A proline on a short helix of the target, a YciI family protein from Nocardia, lies against the light chain of the antibody Fv examined here. The structures and the effect of every sequence change are inferred by computation, not measured.

The target sequence is: MAYFVLKFVPHRPDFPADLSAAESSVMNEHFAYWQKCLQDRIAVVYGPVGDPGGVWGLAVVEVGTLADAHALRDRDPVVVGDLGVTEVYPMLNALVR

The starting design is: VH: EVKLLESGPGLVQPSQTLSLTCTVSGFSVTKYALSWVRQPPGKGLEWIAAIHSPEDKDYNSALKSRLSINRDTSKSQVFLKMNSLQTEDTAIYFCTRAGSGAPFAYWGPGTMVTVSS VL: DIQMTQSPPSLSASLGDKVTITCQASQDVFALLAWYQQKPGKAPRQLIRYAFMLDLGTPSRFSGSGSGRDFSFSISNVASEDIASYYCLQHQPGPTFGAGTKLEIK

Computed backbone of the complex, before any changes:
């Protein structure tokens, strides 16, 4: 098993301050998706990051391969719904609780 | 420089239709969410409607049946129409734009609308 | 719709006091909560975004906290320029403001 960072970068810098009703529906599915990943112990931590340059989403996951991490990215409702782009990076070392 | 300027009729009678125009400059009207927010004299703020990129429109649920929000990209304008005006619709009406991590980051000076016989 | 319950409706404070305003949402708004200041005769101005992040130009004596449904806003070392009405705003689609809190200096 290895650890990966998933970084969701919204298409626009003001997201989610200017969230539309259609986008909010996708975001609700997105939260449910990651709550499930947390319950299944696939996700270690998940949440939005208050970067002054614009909010982005962080997930740290424990899976077997990079392909597994890409599959998690590809099923994410914010990726399916094209609200942004998710980057995937392997962690070179991970200390977890 | 981001600017928003509201224009409207000032005084209107009950049952008439309100037409408000927001003229913007310093940004593309299609690239940001724009909203109308009103404030009755001496009272609090109430969001009325928003238009999002590309064409998503959201309305205050209590007012939705009377509202229409539209934009004209060639004129850099956003419009609000409100049917069946009542005296309770008397308020300052603000045009506002999202930005900088805020849903209402830029505000026009507002235009007073008085609904009275 | 999400209702916002803001307390208190008014405050009277002395210069240098700390004051606290609260907002409670009828359902989870996560961190989509902002605090606005409105001085008499002016348009509102956002002071705090995402519950606790100070906007550029907001003095550090302003603070926000909370998440989910329960939120607080505080002014430490209240100054005369802080005379204003303060509003919380939840900005899930269908944004709603709290009823407001008028701050006066005695």
């Amino acid at each position: 098993m290895a650890y990966f960072v998933l970084k969701f970068v919204p298409h626009r810098p003001d997201f989610p301050a200017d969230l539309s009703a259609a986008e909010s529906s996708v975001m609700n599915e997105h939260f449910a998706y990651w709550q499930k990943c947390l319950q299944d112990r696939i996700a270690v931590v998940y949440g939005p990051v208050g970067d002054p340059g614009g909010v982005w989403g962080l997930a740290v996951v424990e899976v077997g391969t990079l392909a597994d991490a890409h599959a998690l990215r590809d099923r994410d409702p914010v990726v399916v719904g094209d609200l942004g782009v998710t980057e995937v990076y392997p962690m070179l070392n991970a200390l977890v609780r | 420089e981001v600017k928003l300027l509201e224009s409207g009729p000032g005084l209107v009678q009950p049952s008439q239709t309100l037409s408000l125009t927001c003229t913007v400059s310093g940004f593309s009207v299609t690239k940001y969410a724009l909203s109308w927010v009103r404030q009755p004299p001496g009272k609090g703020l109430e969001w009325i409607a928003a238009i999002h990129s590309p064409e998503d429109k959201d309305y205050n649920s209590a007012l939705k049946s009377r509202l229409s929000i539209n934009r004209d990209t060639s004129k850099s304008q956003v419009f609000l129409k409100m049917n069946s005006l009542q005296t309770e619709d008397t308020a300052i009406y603000f045009c506002t734009r999202a930005g900088s991590g805020a849903p209402f980051a830029y505000w026009g000076p507002g235009t007073m609308v008085t609904v009275s016989s | 719709d999400i209702q916002m319950t803001q307390s208190p409706p008014s405050l009277s404070a002395s210069l240098g006091d700390k004051v606290t305003i609260t907002c409670q949402a009828s359902q989870d708004v996560f961190a989509l909560l902002a605090w606005y200041q409105q001085k008499p005769g002016k348009a509102p101005r956002q002071l705090i975004r995402y519950a606790f992040m100070l906007d550029l130009g907001t003095p550090s004596r302003f603070s926000g906290s909370g998440s989910g449904r329960d939120f607080s806003f505080s002014i430490s070392n209240v100054a005369s320029e802080d005379i204003a009405s303060y509003y919380c705003l939840q900005h899930q689609p269908g944004p709603t403001f709290g009823a407001g809190t008028k701050l006066e200096i005695k």

Numbering runs sequentially along each chain and follows no antibody scheme. Binder residues carry VH or VL, and all others, such as that proline, P16, belong to the target.

VH G101, in CDR-H3, only grazes target D14 and A17. Is VH G101N predicted to make the binder stick better than the starting design?

No, predicted binding stays roughly where it was. The asparagine also brushes P52, G54 and V55, and VH A98 settles against D18, but these additions are apparently too light to matter. The glycine stays.

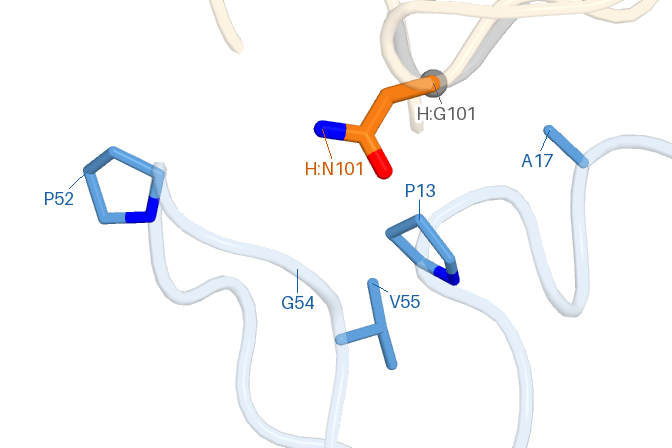
VH G101N near target P13, A17, P52, G54 and V55, with the old residue in gray, the new one in orange and the target's residues in blue. Here and below, any dashes link polar atoms that lie close in one sampled model; some don't hold up in repeat predictions, and the text doesn't count them.

Next door in CDR-H3, VH S100 hydrogen-bonds through its backbone to target D14. Is modelled binding better after VH S100I, or not?

Better, yes, in the model. The isoleucine keeps the backbone bond and rests against P13 and G53, although VL L32 loosens from P16. The likely reason for the gain is that a branched hydrocarbon covers proline and glycine surface that serine is too short to reach. This variant becomes the best design so far.

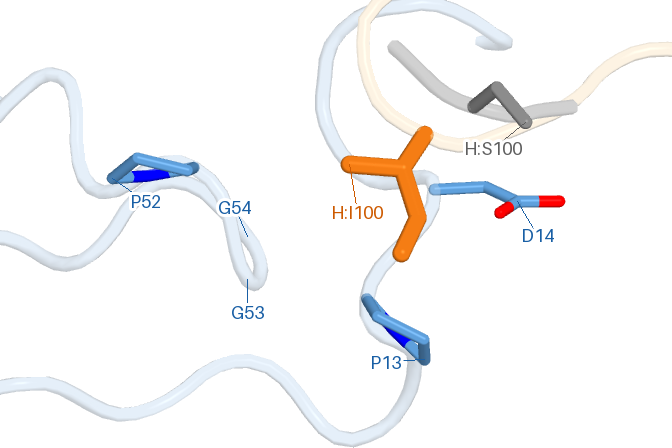
VH S100I with target P13, D14, P52, G53 and G54.

VL L32, in CDR-L1, now makes only glancing contact with target P16 and L19. Is VL L32P expected to be favourable or unfavourable for binding?

Unfavourable, by prediction. The proline has no lasting contact with the target, and VL H91 loses its hydrogen bond to the backbone of A17. Proline restricts the backbone and lacks an amide hydrogen, so it may reshape the loop as well as remove a nonpolar surface. The leucine is kept.

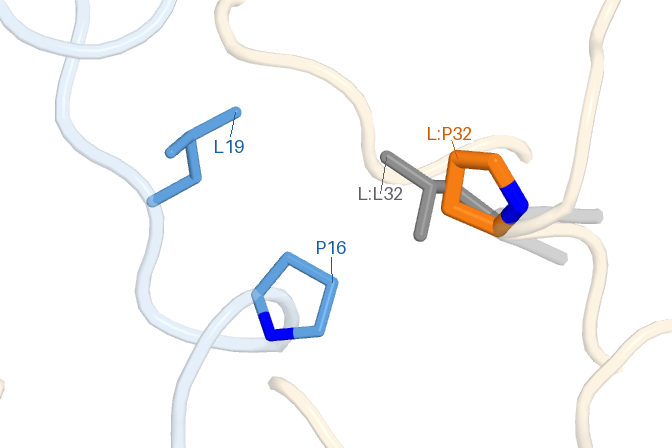
VL L32P beside target P16 and L19.

VH H52, in CDR-H2, hydrogen-bonds to the backbone of target D18 and leans on S20. Suppose the claim is that VH H52Y gives a better predicted binder than the best design so far. Do you agree or disagree?

Disagree; it is predicted to bind far worse. The tyrosine lies along D18, L19 and S20, and VH A33 meets D18, but the hydrogen bond is gone, and VL H91 loses both its bond and its packing with A17. The longer ring probably cannot place a donor where histidine does and nudges this target segment out of position. The histidine remains.

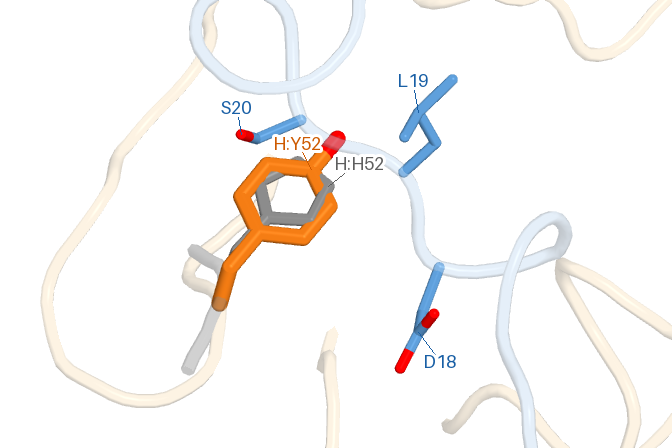
VH H52Y with target D18, L19 and S20.

VL Y50, in CDR-L2, sits against target P16 and V55. Is the VL Y50W variant predicted to be an improvement on the best design so far?

No, it is a large predicted step backward, and the tyrosine stays. The variant finds no reliable placement on the target, so its contacts cannot be read. One possibility is that the broader indole does not fit the space between P16 and V55.

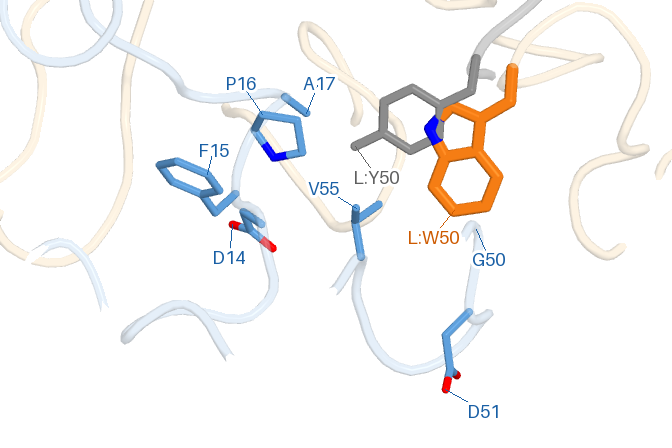
VL Y50W with target D14, F15, P16, A17, G50, D51 and V55.

VL R49 is a framework residue that just reaches target P52. Does VL R49V improve computed binding?

No, it makes computed binding far worse. The valine has no consistent target contact, but losing so faint a touch does not explain so large a drop. The arginine may support the neighbouring loops or offer a useful charge near an acidic target surface. It is retained.

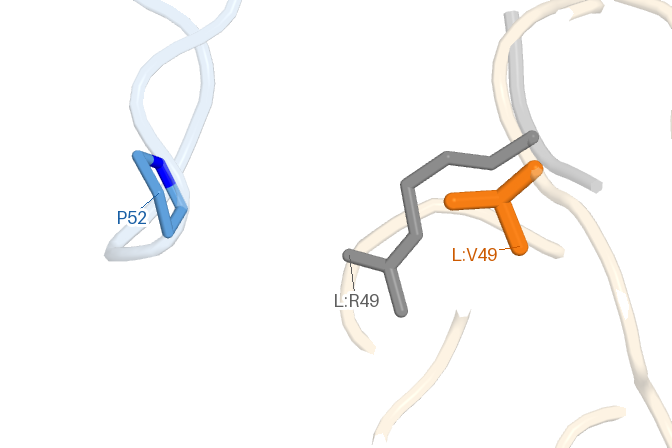
VL R49V near target P52.

VH D56, in CDR-H2, hydrogen-bonds to target S20. In CDR-H3, VH A98 skims D14 and D18, and VH A102 skims A17. In your view, would VH D56T/A98G/A102I make the modelled binder stick better?

No, it makes predicted binding worse, and the variant is dropped. The threonine touches S20 without the hydrogen bond, the glycine grazes only D14, and the isoleucine is as lightly engaged with A17 as alanine is. The missing bond or a more flexible CDR-H3 could be responsible, but this variant cannot separate them.

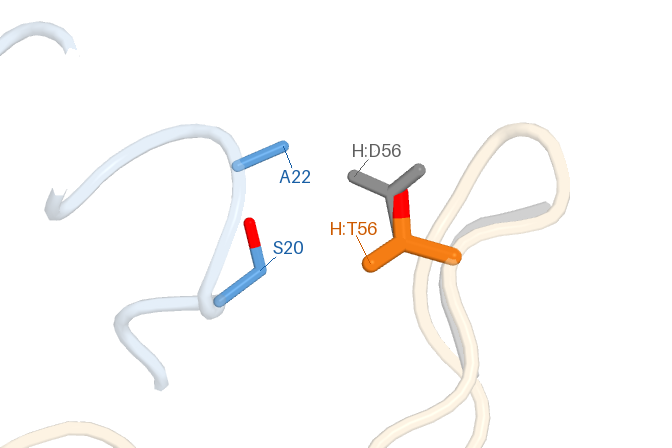
VH D56T with target S20 and A22.

VL A31, in CDR-L1, has no stable contact with the target. Is predicted binding better after VL A31F, or not?

Better, yes, as predicted binding goes. The new ring reaches P16 and P48. In addition, VL L32 returns to P16 and VL Y50 gains a hydrogen bond to the backbone of A17. Aromatic rings pair well with proline rings, so the gain probably comes from covering a nonpolar patch that alanine leaves open. VL A31F is carried forward with VH S100I.

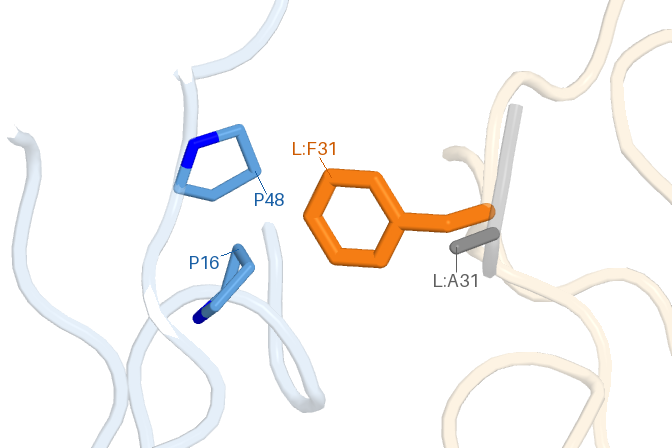
VL A31F with target P16 and P48.

Neither VL F52 in CDR-L2 nor VL P95 in CDR-L3 holds a contact with the target, while VL Q92, also in CDR-L3, brushes L19 and S24. Is VL F52S/Q92F/P95Y expected to be favourable or unfavourable?

Favourable, according to the prediction. VL F92 spreads over target L19, S24, M27, N28 and F31, VL Y95 hydrogen-bonds to the backbone of L19, and VL S52 stays out of contact. Meanwhile VL Y50 and VL H91 give up their bonds to the A17 backbone, and VL P93 leaves L19. The new CDR-L3 contacts plausibly outweigh these losses, though no single replacement can take the credit. All three join the best design so far.

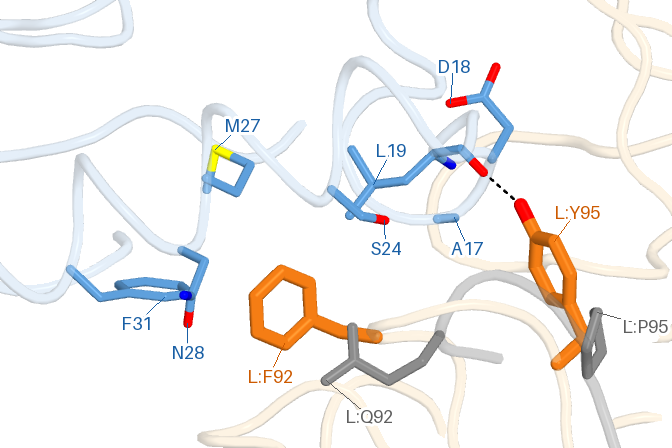
VL Q92F/P95Y with target A17, D18, L19, S24, M27, N28 and F31.

VL F92 now covers target L19, S24, M27, N28 and F31. The claim is that restoring glutamine, VL F92Q, gives a better predicted binder. Agree or disagree?

Disagree; the two are computed to be about equal. The glutamine lies against L19 and S24 and hydrogen-bonds to N28 and to both the side chain and backbone of S24. This partly polar helix face seems to accept hydrogen bonds in exchange for aromatic packing. That suggests the preceding gain owes more to VL P95Y or VL F52S, of which only the tyrosine contacts the target. The phenylalanine stays.

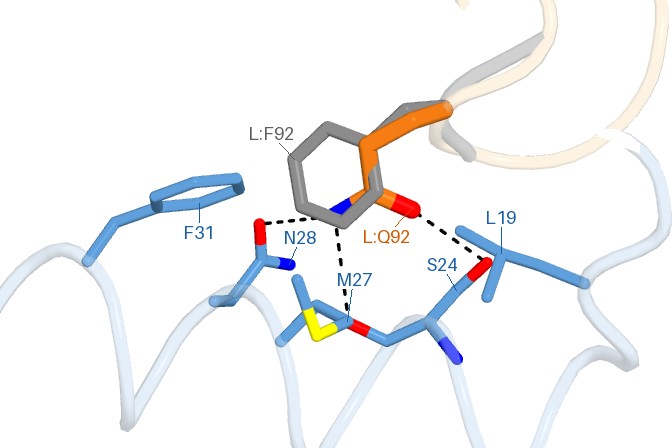
VL F92Q with target L19, S24, M27, N28 and F31.

VH G101 and VH A102 each graze target A17, and VL F30, in CDR-L1, rests on target F31. Would VH G101W/A102K together with VL F30M be a predicted improvement on the best design so far?

No, the prediction is a long step backward. The tryptophan meets P52, the lysine only skims A17, and the methionine keeps contact with target F31. VL Y50 and VL H91 regain bonds to the A17 backbone, and VL Y50 also presses on that residue, but VH I100 loses G53. Bulk or a poorly solvated charge may disturb CDR-H3, although the contacts do not single out a cause. None of the replacements is kept.

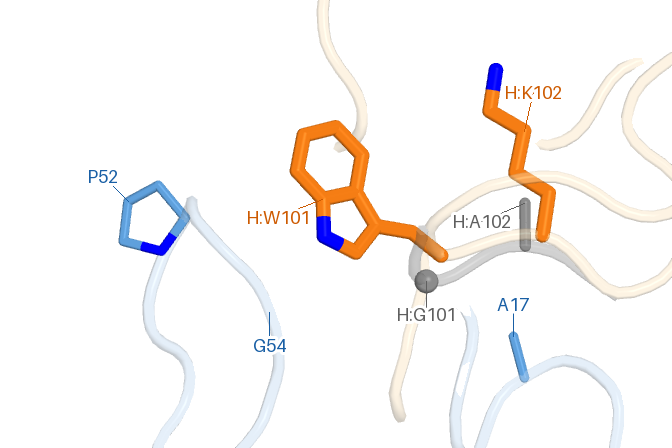
VH G101W/A102K with target A17, P52 and G54.

VH H52 bonds to the backbone of target D18 and touches S20, while VL F30 and VL L32 lie on target F31 and P16 respectively. Does VH H52W with VL F30S/L32A improve modelled binding?

No, modelled binding is far worse, and the variant is set aside. No trustworthy arrangement of the complex emerges. Tryptophan may crowd the histidine's site, as tyrosine seems to, and both VL replacements remove nonpolar surface, so any of the three could contribute.

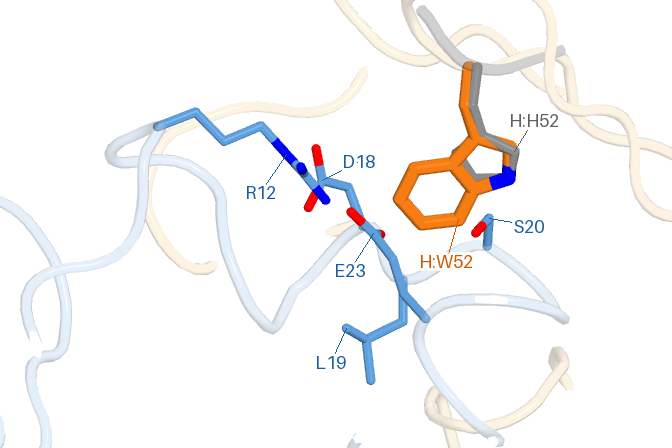
VH H52W, with the variant laid onto the earlier design's pose, near target R12, D18, L19, S20 and E23.

VL L32 sits against target P16 in the best design so far. Would you expect VL L32E alone to make the binder stick better?

No, it makes predicted binding much worse, and the binder's position becomes too uncertain to assign contacts. A carboxylate beside P16 and L19 would probably shed water without finding a charged partner. Together with the proline result, this suggests a need for a nonpolar side chain of leucine's reach, and the leucine remains.

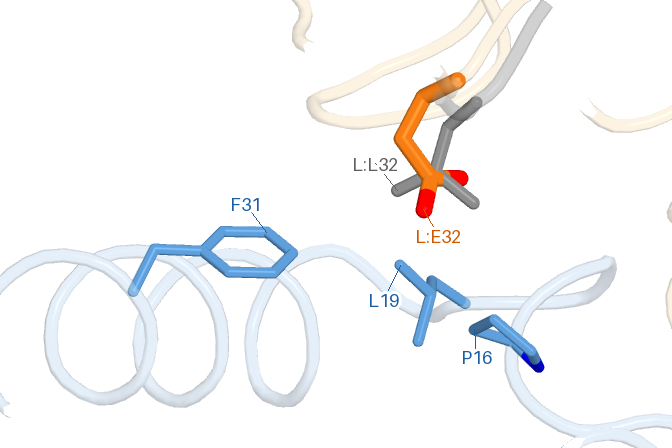
VL L32E, with the variant laid onto the earlier design's pose, near target P16, L19 and F31.

VL F31 contacts P16, P48 and the target's own F31. Is computed binding better after VL F31W, or not?

Not better; it is essentially unchanged in the model. The tryptophan holds P16 and P48 but not target F31, and VL H91 slips off A17. Either aromatic ring appears able to cover the prolines, with no benefit from extra size. The phenylalanine is retained.

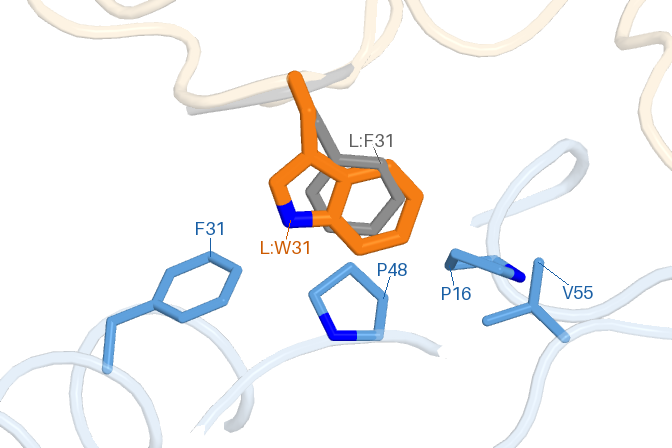
VL F31W with target P16, F31, P48 and V55.

VH A102 has only a faint contact with target A17. Taken by itself, is VH A102I expected to be favourable or unfavourable?

Neither; it looks neutral in the prediction, so the alanine stays. The isoleucine still only grazes A17, and VL H91 loses its packing there. The added bulk seems to find nothing useful to cover. This points to VH D56T or VH A98G as the cause of the earlier loss in combination, although the surrounding design has since changed.

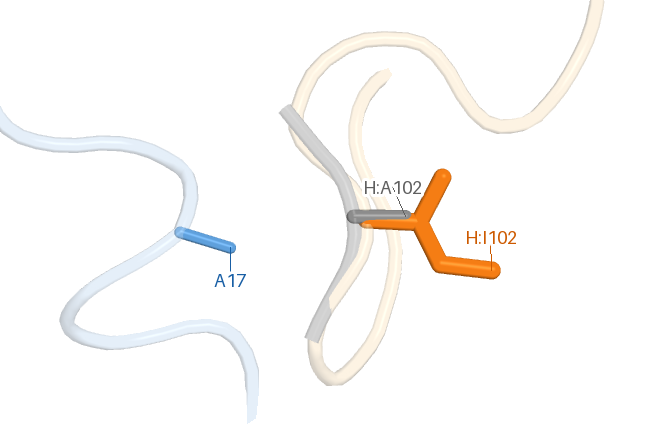
VH A102I beside target A17.

VH Y32, in CDR-H1, leans on target D14. The claim here is that the VH Y32R variant is a better modelled binder than the best design so far. Agree or disagree?

Disagree; it is predicted to be about equal. The arginine keeps the contact and adds a salt bridge with D14. An ion pair near solvent often gains little more than it costs in lost hydration and side-chain freedom, which may be the case here. The tyrosine is kept.

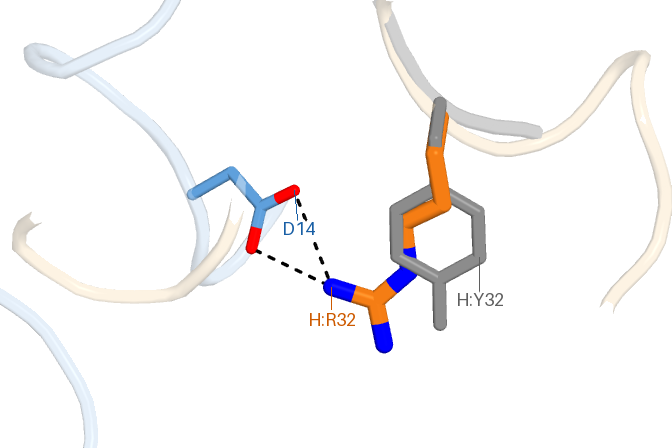
VH Y32R beside target D14.

VH G99, in CDR-H3, lightly touches target D14 and A17. Is VH G99L predicted to be an improvement on the best design so far?

No, it is a major step backward in predicted binding. The binder adopts a different pose, with the leucine against S25, V26 and E29. The original arrangement probably has no room for this side chain, or needs a backbone shape that glycine adopts more easily. The glycine stays.

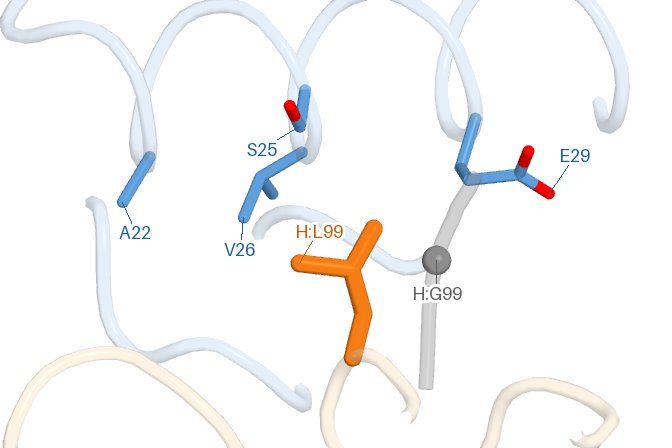
VH G99L, with the earlier binder laid onto the variant's pose, near target A22, S25, V26 and E29.

The best design overall carries VH S100I and VL A31F/F52S/Q92F/P95Y. It is predicted to bind far better than the starting design, and its interface is modelled with confidence.

Its sequence is: VH: EVKLLESGPGLVQPSQTLSLTCTVSGFSVTKYALSWVRQPPGKGLEWIAAIHSPEDKDYNSALKSRLSINRDTSKSQVFLKMNSLQTEDTAIYFCTRAGIGAPFAYWGPGTMVTVSS VL: DIQMTQSPPSLSASLGDKVTITCQASQDVFFLLAWYQQKPGKAPRQLIRYASMLDLGTPSRFSGSGSGRDFSFSISNVASEDIASYYCLQHFPGYTFGAGTKLEIK

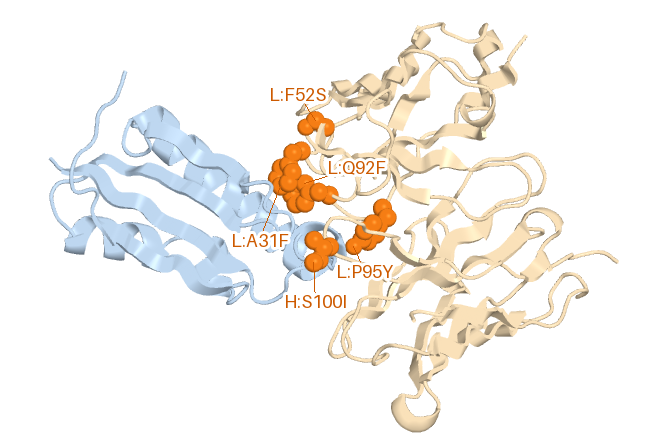
The whole final complex, with the target in pale blue, the binder in pale orange and the side chains that differ from the start as orange spheres.

For this target, the predictions favor nonpolar cover around P16: an aromatic ring at VL 31 that also reaches P48, leucine at VL 32, and tyrosine at VL 50, which extends to V55. They also favor isoleucine at VH 100 against P13 and G53. Along the target backbone, VH H52 bonds to D18 and VL Y95 to L19, although the tyrosine's contribution is never isolated. VL 92 can meet the helix around S24 with either phenylalanine or glutamine, and VH 32 can meet D14 with either tyrosine or arginine.

The predictions disfavor larger rings at VH 52 and VL 50, proline or a negative charge at VL 32, and the combination of VH G101W/A102K with VL F30M. They also favor keeping VH G99 and VL R49, even though both scarcely reach the target.